Biochemist: Which surface of the target, the cell division protein FtsQ from Deinococcus soli, does this 81-residue minibinder cover? Here are the sequences.

Target: MWSALTLVLAGGTATSLWFGLPVRSIEVRGNTFLSAQRTAELAGVDKDFGWIYYGDWRAGALHAHPWVREATITREWPDRVVISLKERKAGARLVQNGRPEMVIDLDGTPLPGAAPAGPLIRGWGPRRVQDAIRVAALLKGDKVQWVEYSPSGLTAHTATGSVWAGSFDTLRQYVAAVRQYPDKHVYVYPWGVTLADAVPGP

Starting binder: MSKKKKKILKKEIKKINKILEKLFEKDQKIAEKKAKLKSKKNPSPKDKKKYKKRVKKAQKIVKKIDKLEEKLEKLMKKLEK

The predicted pose of the binder on its target:
């Protein structure tokens, strides 16, 4: 009786809002790797979706996508949805224990489909891989070619020199001193920086 | 590639992985010994020298690991063909 009438009126109102206020345009900003169509699919919106019912709660797949660093979604009255992306950037190549090379952002996020970019990071030990990525990020401007890691430490290599450290934190502590010797083989100990012994030259 | 060649490659890959496991264990032991020396607030010159010796030993192990991982990568690529 009254419950049935209430359900019919609620259903009629919900249907009218859906069909009466459709999404007419979807604008995607900041996409380079992701197409506008793919971004809208990940955000759970298409044309003719009920504008008033759409929200960020539908965009879980977008926020979880490897290429999306940050996404902001706004509804613009009466019929527009704007999706602003900050995409990740390929920053390094990671190789672990015989597994294929994987392109990553410098925060460690895998980037499927990315062209190879940045230094090679390789080694062993799950606890050191994050340190190695942080070393690659710290030394981004120092033309590091590859970073090697293991439980015993990390070594960053350039064309002209190298730096060994027991951890990222120790390297960061002495990075200003390390940068004074870009053409040397440098060891970063907990108490200071040491240059390796001279190698006999030609 | 013949079935015999694939079997030989798989056997060599298994041998290399076994050697790598031993080298990983050696590197882990050195990391633990270095951590004990690092925990001292005021390390002596003898402690610093011991720490430096362990760092050099670990680098020799890591170089061996690098060579074996490079060989392993080449063998894995052959197996894919």
């Amino acid at each position: 009786m009254w419950s049935a009438l209430t359900l019919v009126l609620a259903g009629g109102t919900a249907t009218s809002l859906w069909f009466g206020l459709p999404v007419r345009s979807i604008e995607v900003r900041g996409n380079t790797f992701l197409s506008a169509q793919r971004t809208a699919e990940l955000a759970g919106v298409d044309k003719d979706f009920g504008w008033i019912y759409y929200g960020d709660w539908r965009a879980g797949a977008l926020h979880a996508h490897p290429w999306v660093r940050e996404a902001t979604i706004t509804r613009e009255w009466p019929d527009r949805v704007v999706i602003s992306l900050k995409e990740r950037k390929a920053g390094a190549r990671l190789v672990q224990n015989g597994r294929p090379e994987m392109v990553i952002d410098l925060d460690g996020t895998p980037l499927p489909g990315a062209a190879p970019a940045g230094p090679l990071i390789r080694g062993w030990g799950p606890r050191r891989v994050q340190d190695a990525i942080r070393v690659a990020a710290l030394l981004k401007g120092d033309k590091v070619q590859w970073v090697e890691y293991s439980p015993s430490g990390l070594t960053a290599h350039t064309a002209t020199g190298s730096v060994w450290a027991g951890s990222f934190d120790t390297l960061r502590q002495y990075v200003a001193a390390v940068r004074q010797y870009p053409d040397k083989h440098v060891y970063v100990y907990p108490w200071g920086v040491t240059l390796a012994d001279a190698v006999p030259g030609p | 590639m013949s079935k015999k060649k694939k079997k030989i490659l798989k056997k060599e890959i298994k041998k290399i992985n076994k050697i790598l496991e031993k080298l990983f264990e050696k590197d882990q032991k050195i990391a633990e010994k270095k951590a004990k020396l690092k925990s001292k607030k005021n390390p002596s010159p003898k402690d610093k020298k011991k720490y430096k010796k362990r760092v050099k030993k670990a680098q020799k192990i890591v170089k061996k690991i690098d060579k074996l991982e490079e060989k392993l990568e080449k063998l894995m690529k052959k197996l894919e063909k």

Structural biologist: It covers strands and loops rich in aromatic side chains. Its first helix lies against target Trp124, Pro151 and Ser152, and its second crosses target Trp164, Tyr187, Tyr189 and Trp191. Every structure and outcome here is a model's prediction, untested by experiment.

Biochemist: How does binding shift if we mutate the binder's Ala31 to Met and Glu69 to Arg?

Structural biologist: It is predicted to shift downward, so we keep the starting design. Met31 touches target Pro151 and Ser152, as alanine does. Arg69 rests on target Trp124 and hydrogen-bonds to the backbone of Gly123, whereas glutamate only grazes Asn97. These contacts don't explain the decline.

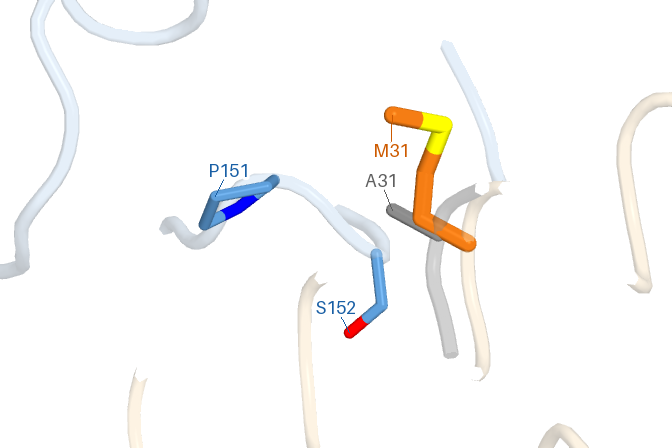
Ala31 to Met beside target Pro151 and Ser152, with the old side chain gray, the new one orange and target residues blue. These views use one predicted model apiece and draw its polar contacts as dashes; the text follows the consensus of the predictions, so the two can differ.

Biochemist: How would a design with Phe24 to Tyr and Gln28 to Glu fare?

Structural biologist: Likely better, and it becomes the best design so far. Tyr24 keeps a ring against target Trp124, while Glu28 stays on target Pro151 and adds a salt bridge to Arg127. That charge pairing may help, though the mutations aren't separated.

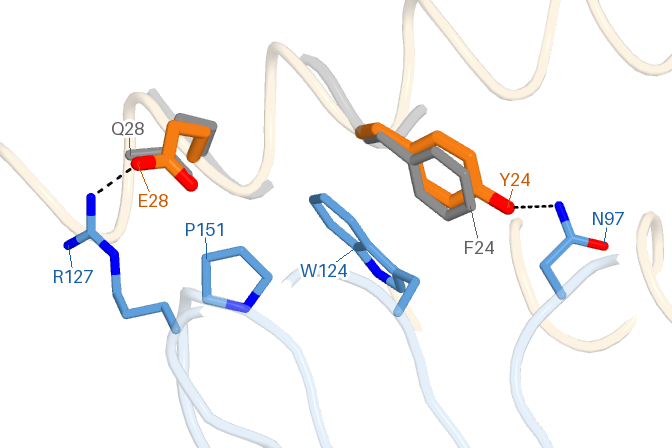
Phe24 to Tyr and Gln28 to Glu near target Trp124, Arg127 and Pro151.

Biochemist: Does Tyr24 to Trp with Glu28 to Ala gain binding?

Structural biologist: No, the predicted loss is large. Trp24 reaches target Pro151 as well as Trp124, but alanine cannot pair with target Arg127, and binder Val62 leaves target Glu148. The bulkier ring or the missing charge could be responsible.

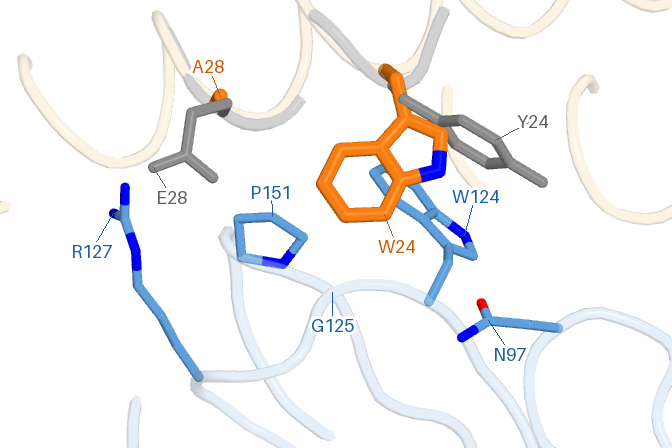
Tyr24 to Trp and Glu28 to Ala near target Trp124, Arg127 and Pro151.

Biochemist: Is the target held more firmly with Lys48 to Leu and Gln59 to Phe?

Structural biologist: No, far less firmly in the model. Leu48 still meets target Trp191, and Phe59 extends beyond target Tyr187 to Trp164, Pro200 and Gly201, while binder Val62 again leaves target Glu148. Both mutations remove polar groups, which this aromatic surface may prefer to plain hydrophobic bulk.

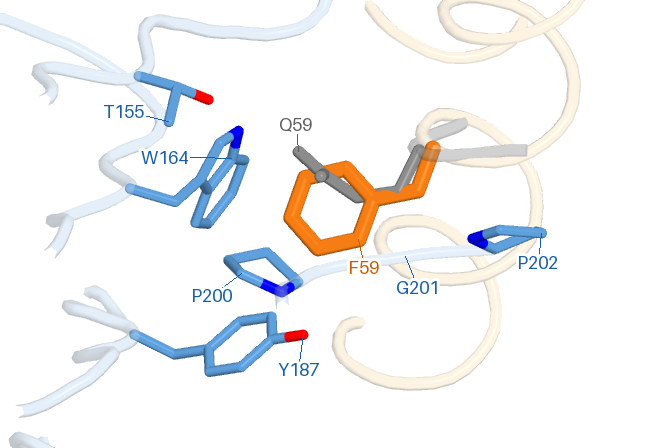
Gln59 to Phe among target Trp164, Tyr187, Pro200 and Gly201.

Biochemist: Which way does binding move with Glu28 to Pro and Val62 to Ile?

Structural biologist: Sharply downward, by prediction, with no reliable placement of the binder. Proline removes the partner for target Arg127 and tends to disrupt helices, making it my main suspect. Isoleucine also adds bulk beside target Glu148.

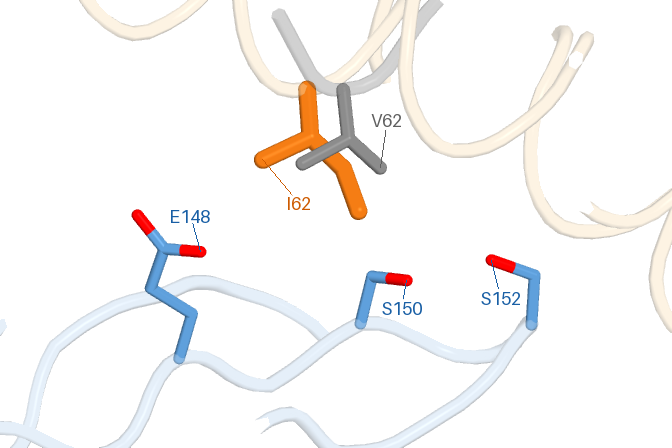
Val62 to Ile near target Glu148, Ser150 and Ser152.

Biochemist: How would Val55 to Leu with Lys67 to Glu compare with the best design so far?

Structural biologist: Likely far worse, and the binding position becomes uncertain. Val55 nestles against target Trp164, Tyr187 and Tyr189, where leucine's different branching may fit poorly. Lys67 has no lasting target contact, but reversing its charge could matter too.

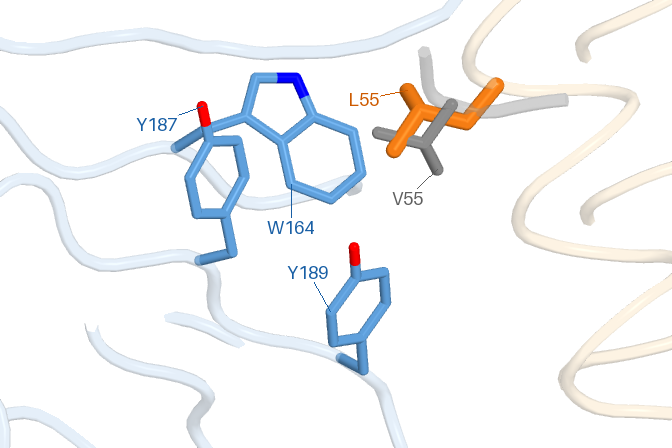
Val55 to Leu beside target Trp164, Tyr187 and Tyr189.

Biochemist: Should Ala58 to Val with Ile65 to Leu count as a gain?

Structural biologist: No, it is expected to lose heavily, with no dependable arrangement of the complex. Ala58 only brushes target Ser152, and Ile65 target Trp124, so the contacts explain little. Valine favors helices less than alanine, which might contribute.

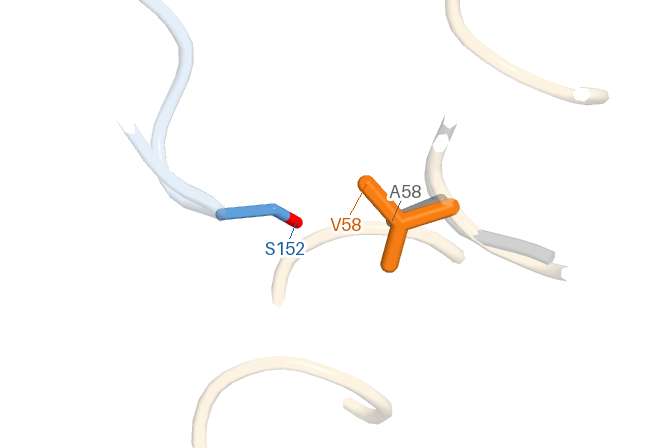
Ala58 to Val near target Ser152.

Biochemist: Do Asp27 to Gln and Lys48 to Met tighten the hold?

Structural biologist: No, the computed hold is far weaker, and the model cannot settle on a pose. Asp27 hydrogen-bonds to target Ser150 and Ser152, including the latter's backbone, and longer, neutral glutamine may not reproduce that geometry. Met48 also removes the charge beside target Trp191.

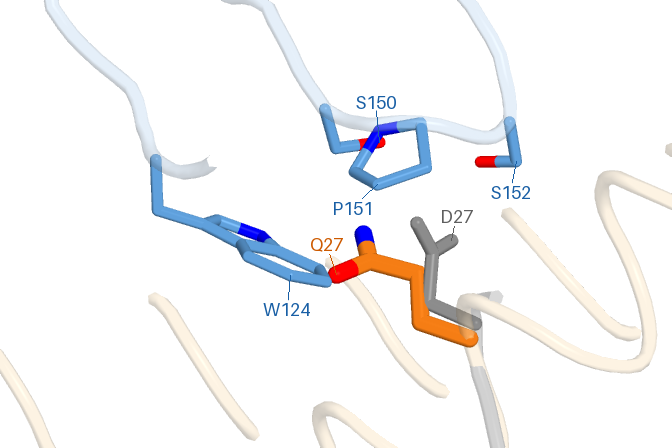
Asp27 to Gln, laid onto the earlier design's pose, near target Trp124, Ser150 and Ser152.

Biochemist: What shift comes with Tyr24 to Trp and Asp27 to Thr?

Structural biologist: A steep predicted drop, again without a trustworthy pose. Threonine lacks the carboxylate that engages the target's serines, and tryptophan may crowd target Trp124. Both positions have now changed in two much poorer designs, though never alone.

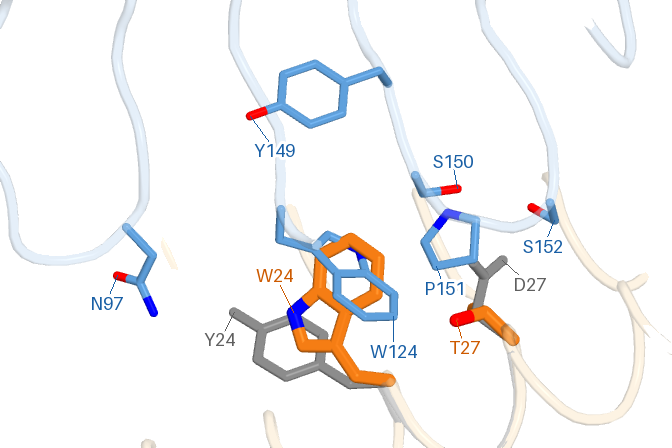
Tyr24 to Trp and Asp27 to Thr, laid onto the earlier design's pose, near target Trp124, Ser150, Pro151 and Ser152.

Biochemist: How would the binder do carrying Ala31 to Met and Lys52 to Arg?

Structural biologist: Likely much worse, with its placement unresolved. Arginine keeps the charge that Lys52 holds against target Tyr189 and Trp191. Met31 features in a second decline, suggesting limited room against target Pro151 and Ser152.

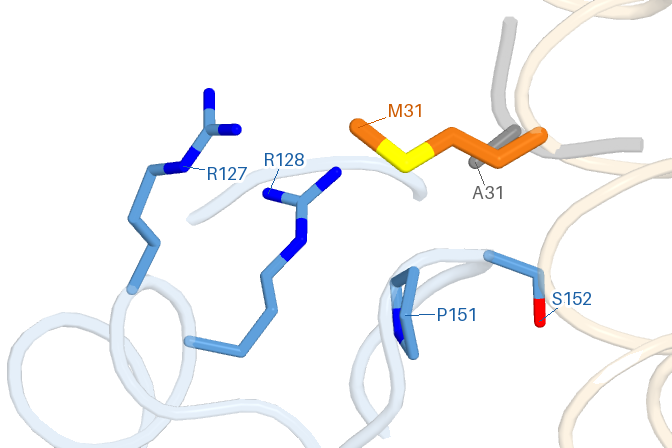
Ala31 to Met near target Arg127, Arg128, Pro151 and Ser152.

Biochemist: Is Asn17 to Asp with Lys48 to Arg a gain-of-binding design?

Structural biologist: Yes, it gains in the prediction and is now the best design so far. Position 17, previously without a stable partner, forms a salt bridge with target Arg99. Arg48 stays on target Trp191, where its flat, charged end may suit the ring. Binder Ile65 also settles onto target Trp124, and binder Glu69 onto target Asn97 and Gly98. Either mutation could drive the gain.

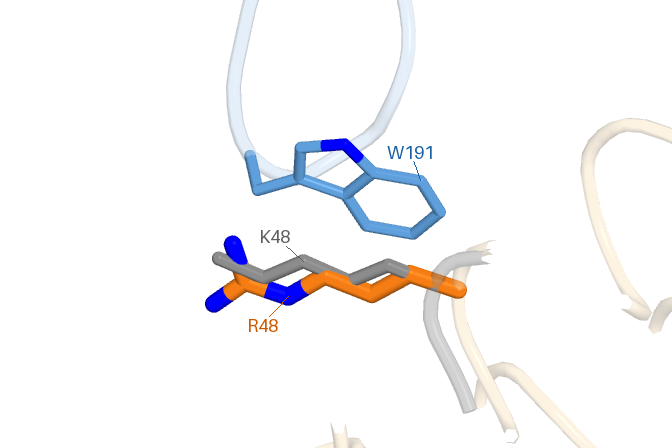
Lys48 to Arg beside target Trp191.

Biochemist: Do Lys34 to Met and Ile65 to Met give a firmer grip?

Structural biologist: Yes, the modelled grip is firmer, so we carry both forward. Met34 gives up lysine's hydrogen bond to the backbone of target Ser152, but still touches that residue and reaches Trp164. Met65 stays on target Trp124, joined by binder Leu20, while binder Tyr24 adds target Gly125 and Pro151. Flexible methionines may adapt well to the rings. The gain comes despite some lost contacts, including Asp17's salt bridge.

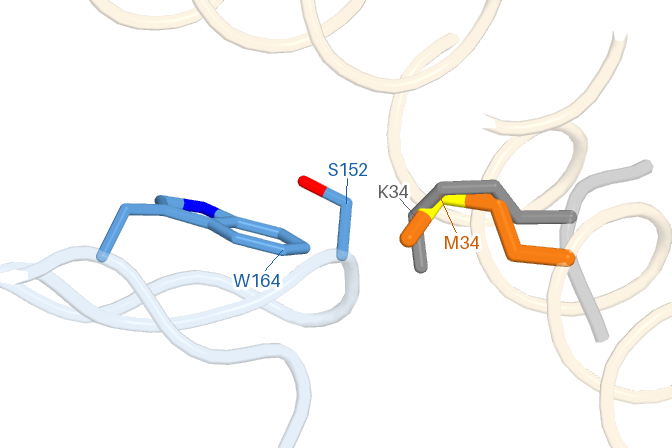
Lys34 to Met beside target Ser152 and Trp164.

Biochemist: Does binding shift with Ala35 to Glu and Met76 to Phe?

Structural biologist: Not appreciably in the model, so we keep neither. Position 35 stays off the target, while Phe76 newly reaches target Gly98 and Arg99. Binder Tyr24 and Glu28 engage target Arg127, but hydrogen bonds from binder Lys56 to target Tyr187 and binder Asp66 to target Trp124 disappear. The changes may cancel.

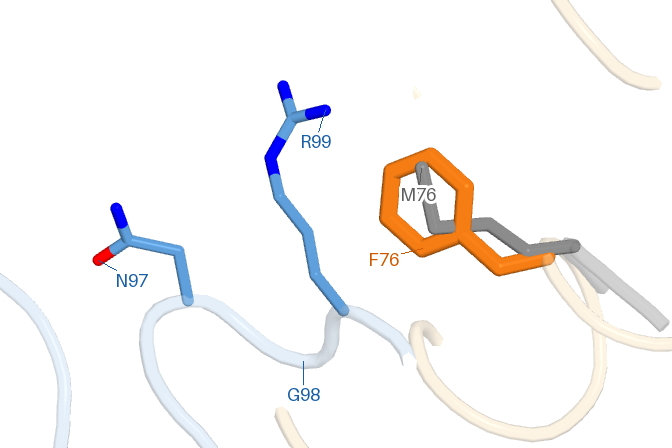
Met76 to Phe near target Asn97, Gly98 and Arg99, with the old binder laid onto the new pose.

Biochemist: Where would Tyr24 to Phe with Glu73 to Ser stand?

Structural biologist: Likely on par, leaving the best design so far unchanged. Phe24 covers the same target Trp124, Gly125 and Pro151, suggesting the hydroxyl is dispensable. Neither residue at 73 engages the target, and binder Lys56 loses its hydrogen bond without evident cost.

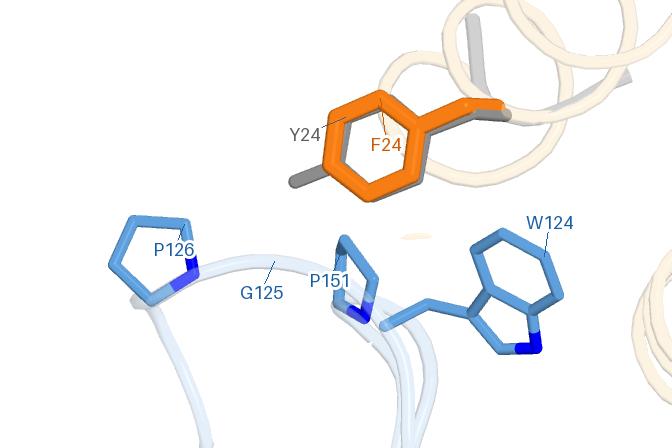
Tyr24 to Phe against target Trp124, Gly125, Pro126 and Pro151.

Biochemist: Is there a gain from Ala31 to Trp and Met34 to Tyr?

Structural biologist: No, a large loss is predicted. Trp31 adds target Arg128 to its neighbors, but Tyr34 misses target Trp164. Despite new contacts elsewhere, binder Lys38 leaves target Thr170 and Pro190, and binder Lys56 loses its bond to target Tyr187. The bulky rings may push the binder out of position.

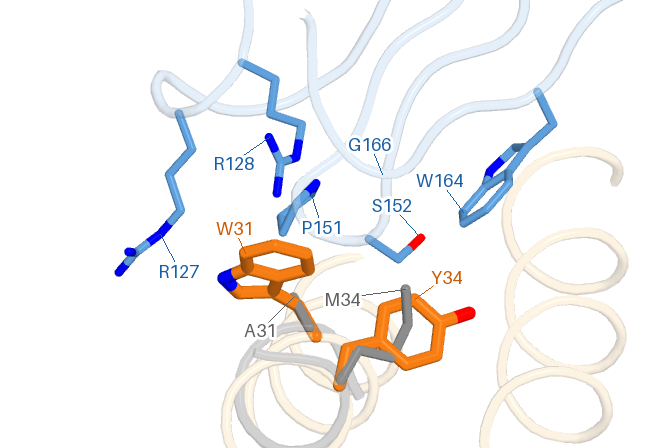
Ala31 to Trp and Met34 to Tyr near target Arg128, Pro151, Ser152 and Trp164.

Biochemist: Is the target bound more firmly with Val55 to Arg and Met76 to Phe?

Structural biologist: No, about as firmly by prediction, so neither stays. Arg55 keeps valine's contacts with target Trp164 and Tyr187 and hydrogen-bonds to Tyr189, and Phe76 reaches target Gly98, Arg99 and Pro100. However, binder Lys56 and Gln59 lose their hydrogen bonds to target Tyr187. Since arginine fits, size alone is unlikely to explain the Leu55 design.

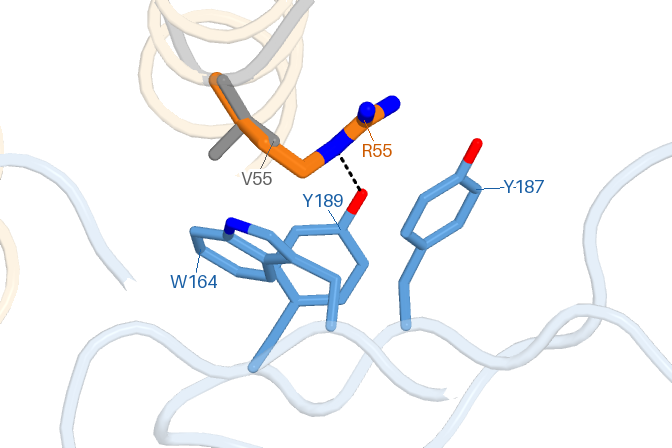
Val55 to Arg against target Trp164, Tyr187 and Tyr189.

Biochemist: Which design is best overall?

Structural biologist: The one combining Asn17 to Asp, Phe24 to Tyr, Gln28 to Glu, Lys34 to Met, Lys48 to Arg and Ile65 to Met. It is predicted to bind far better than the start, with a confidently modelled interface.

Final binder: MSKKKKKILKKEIKKIDKILEKLYEKDEKIAEKMAKLKSKKNPSPKDRKKYKKRVKKAQKIVKKMDKLEEKLEKLMKKLEK

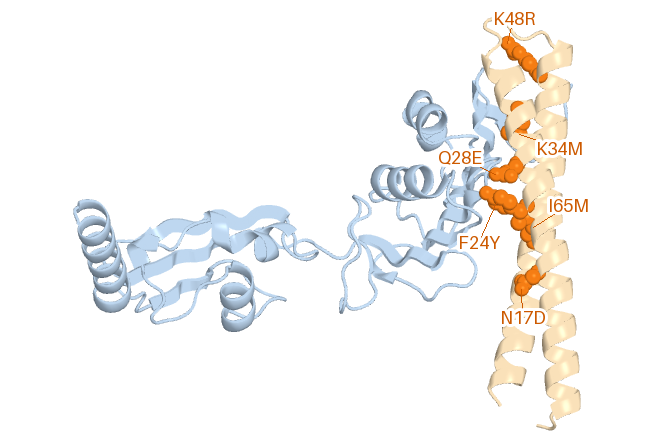
The whole final complex, with the target pale blue, the binder pale orange and side chains that differ from the start as orange spheres.

Biochemist: What does this target want from a binder?

Structural biologist: Paired mutations leave individual roles inferred. On the first helix, the predictions favor Tyr or Phe at 24 against target Trp124, Asp27 for target Ser150 and Ser152, a small Ala31 against target Pro151, and Met34 reaching target Trp164. Asp17 and Glu28 accompany gains, though neither keeps its salt bridge in the final model.

On the second helix, they favor positively charged Arg48 and Lys52 at target Trp191, with Tyr51 alongside. They also favor Val or Arg at 55 among the target's rings, polar Gln59 at target Tyr187, and Met65 on target Trp124.

They argue against Trp24, replacing Asp27, Pro or Ala at 28, enlarging Ala31, uncharged residues at 48, Leu55 and Phe59. Here, touching more of the target does not by itself bring stronger predicted binding.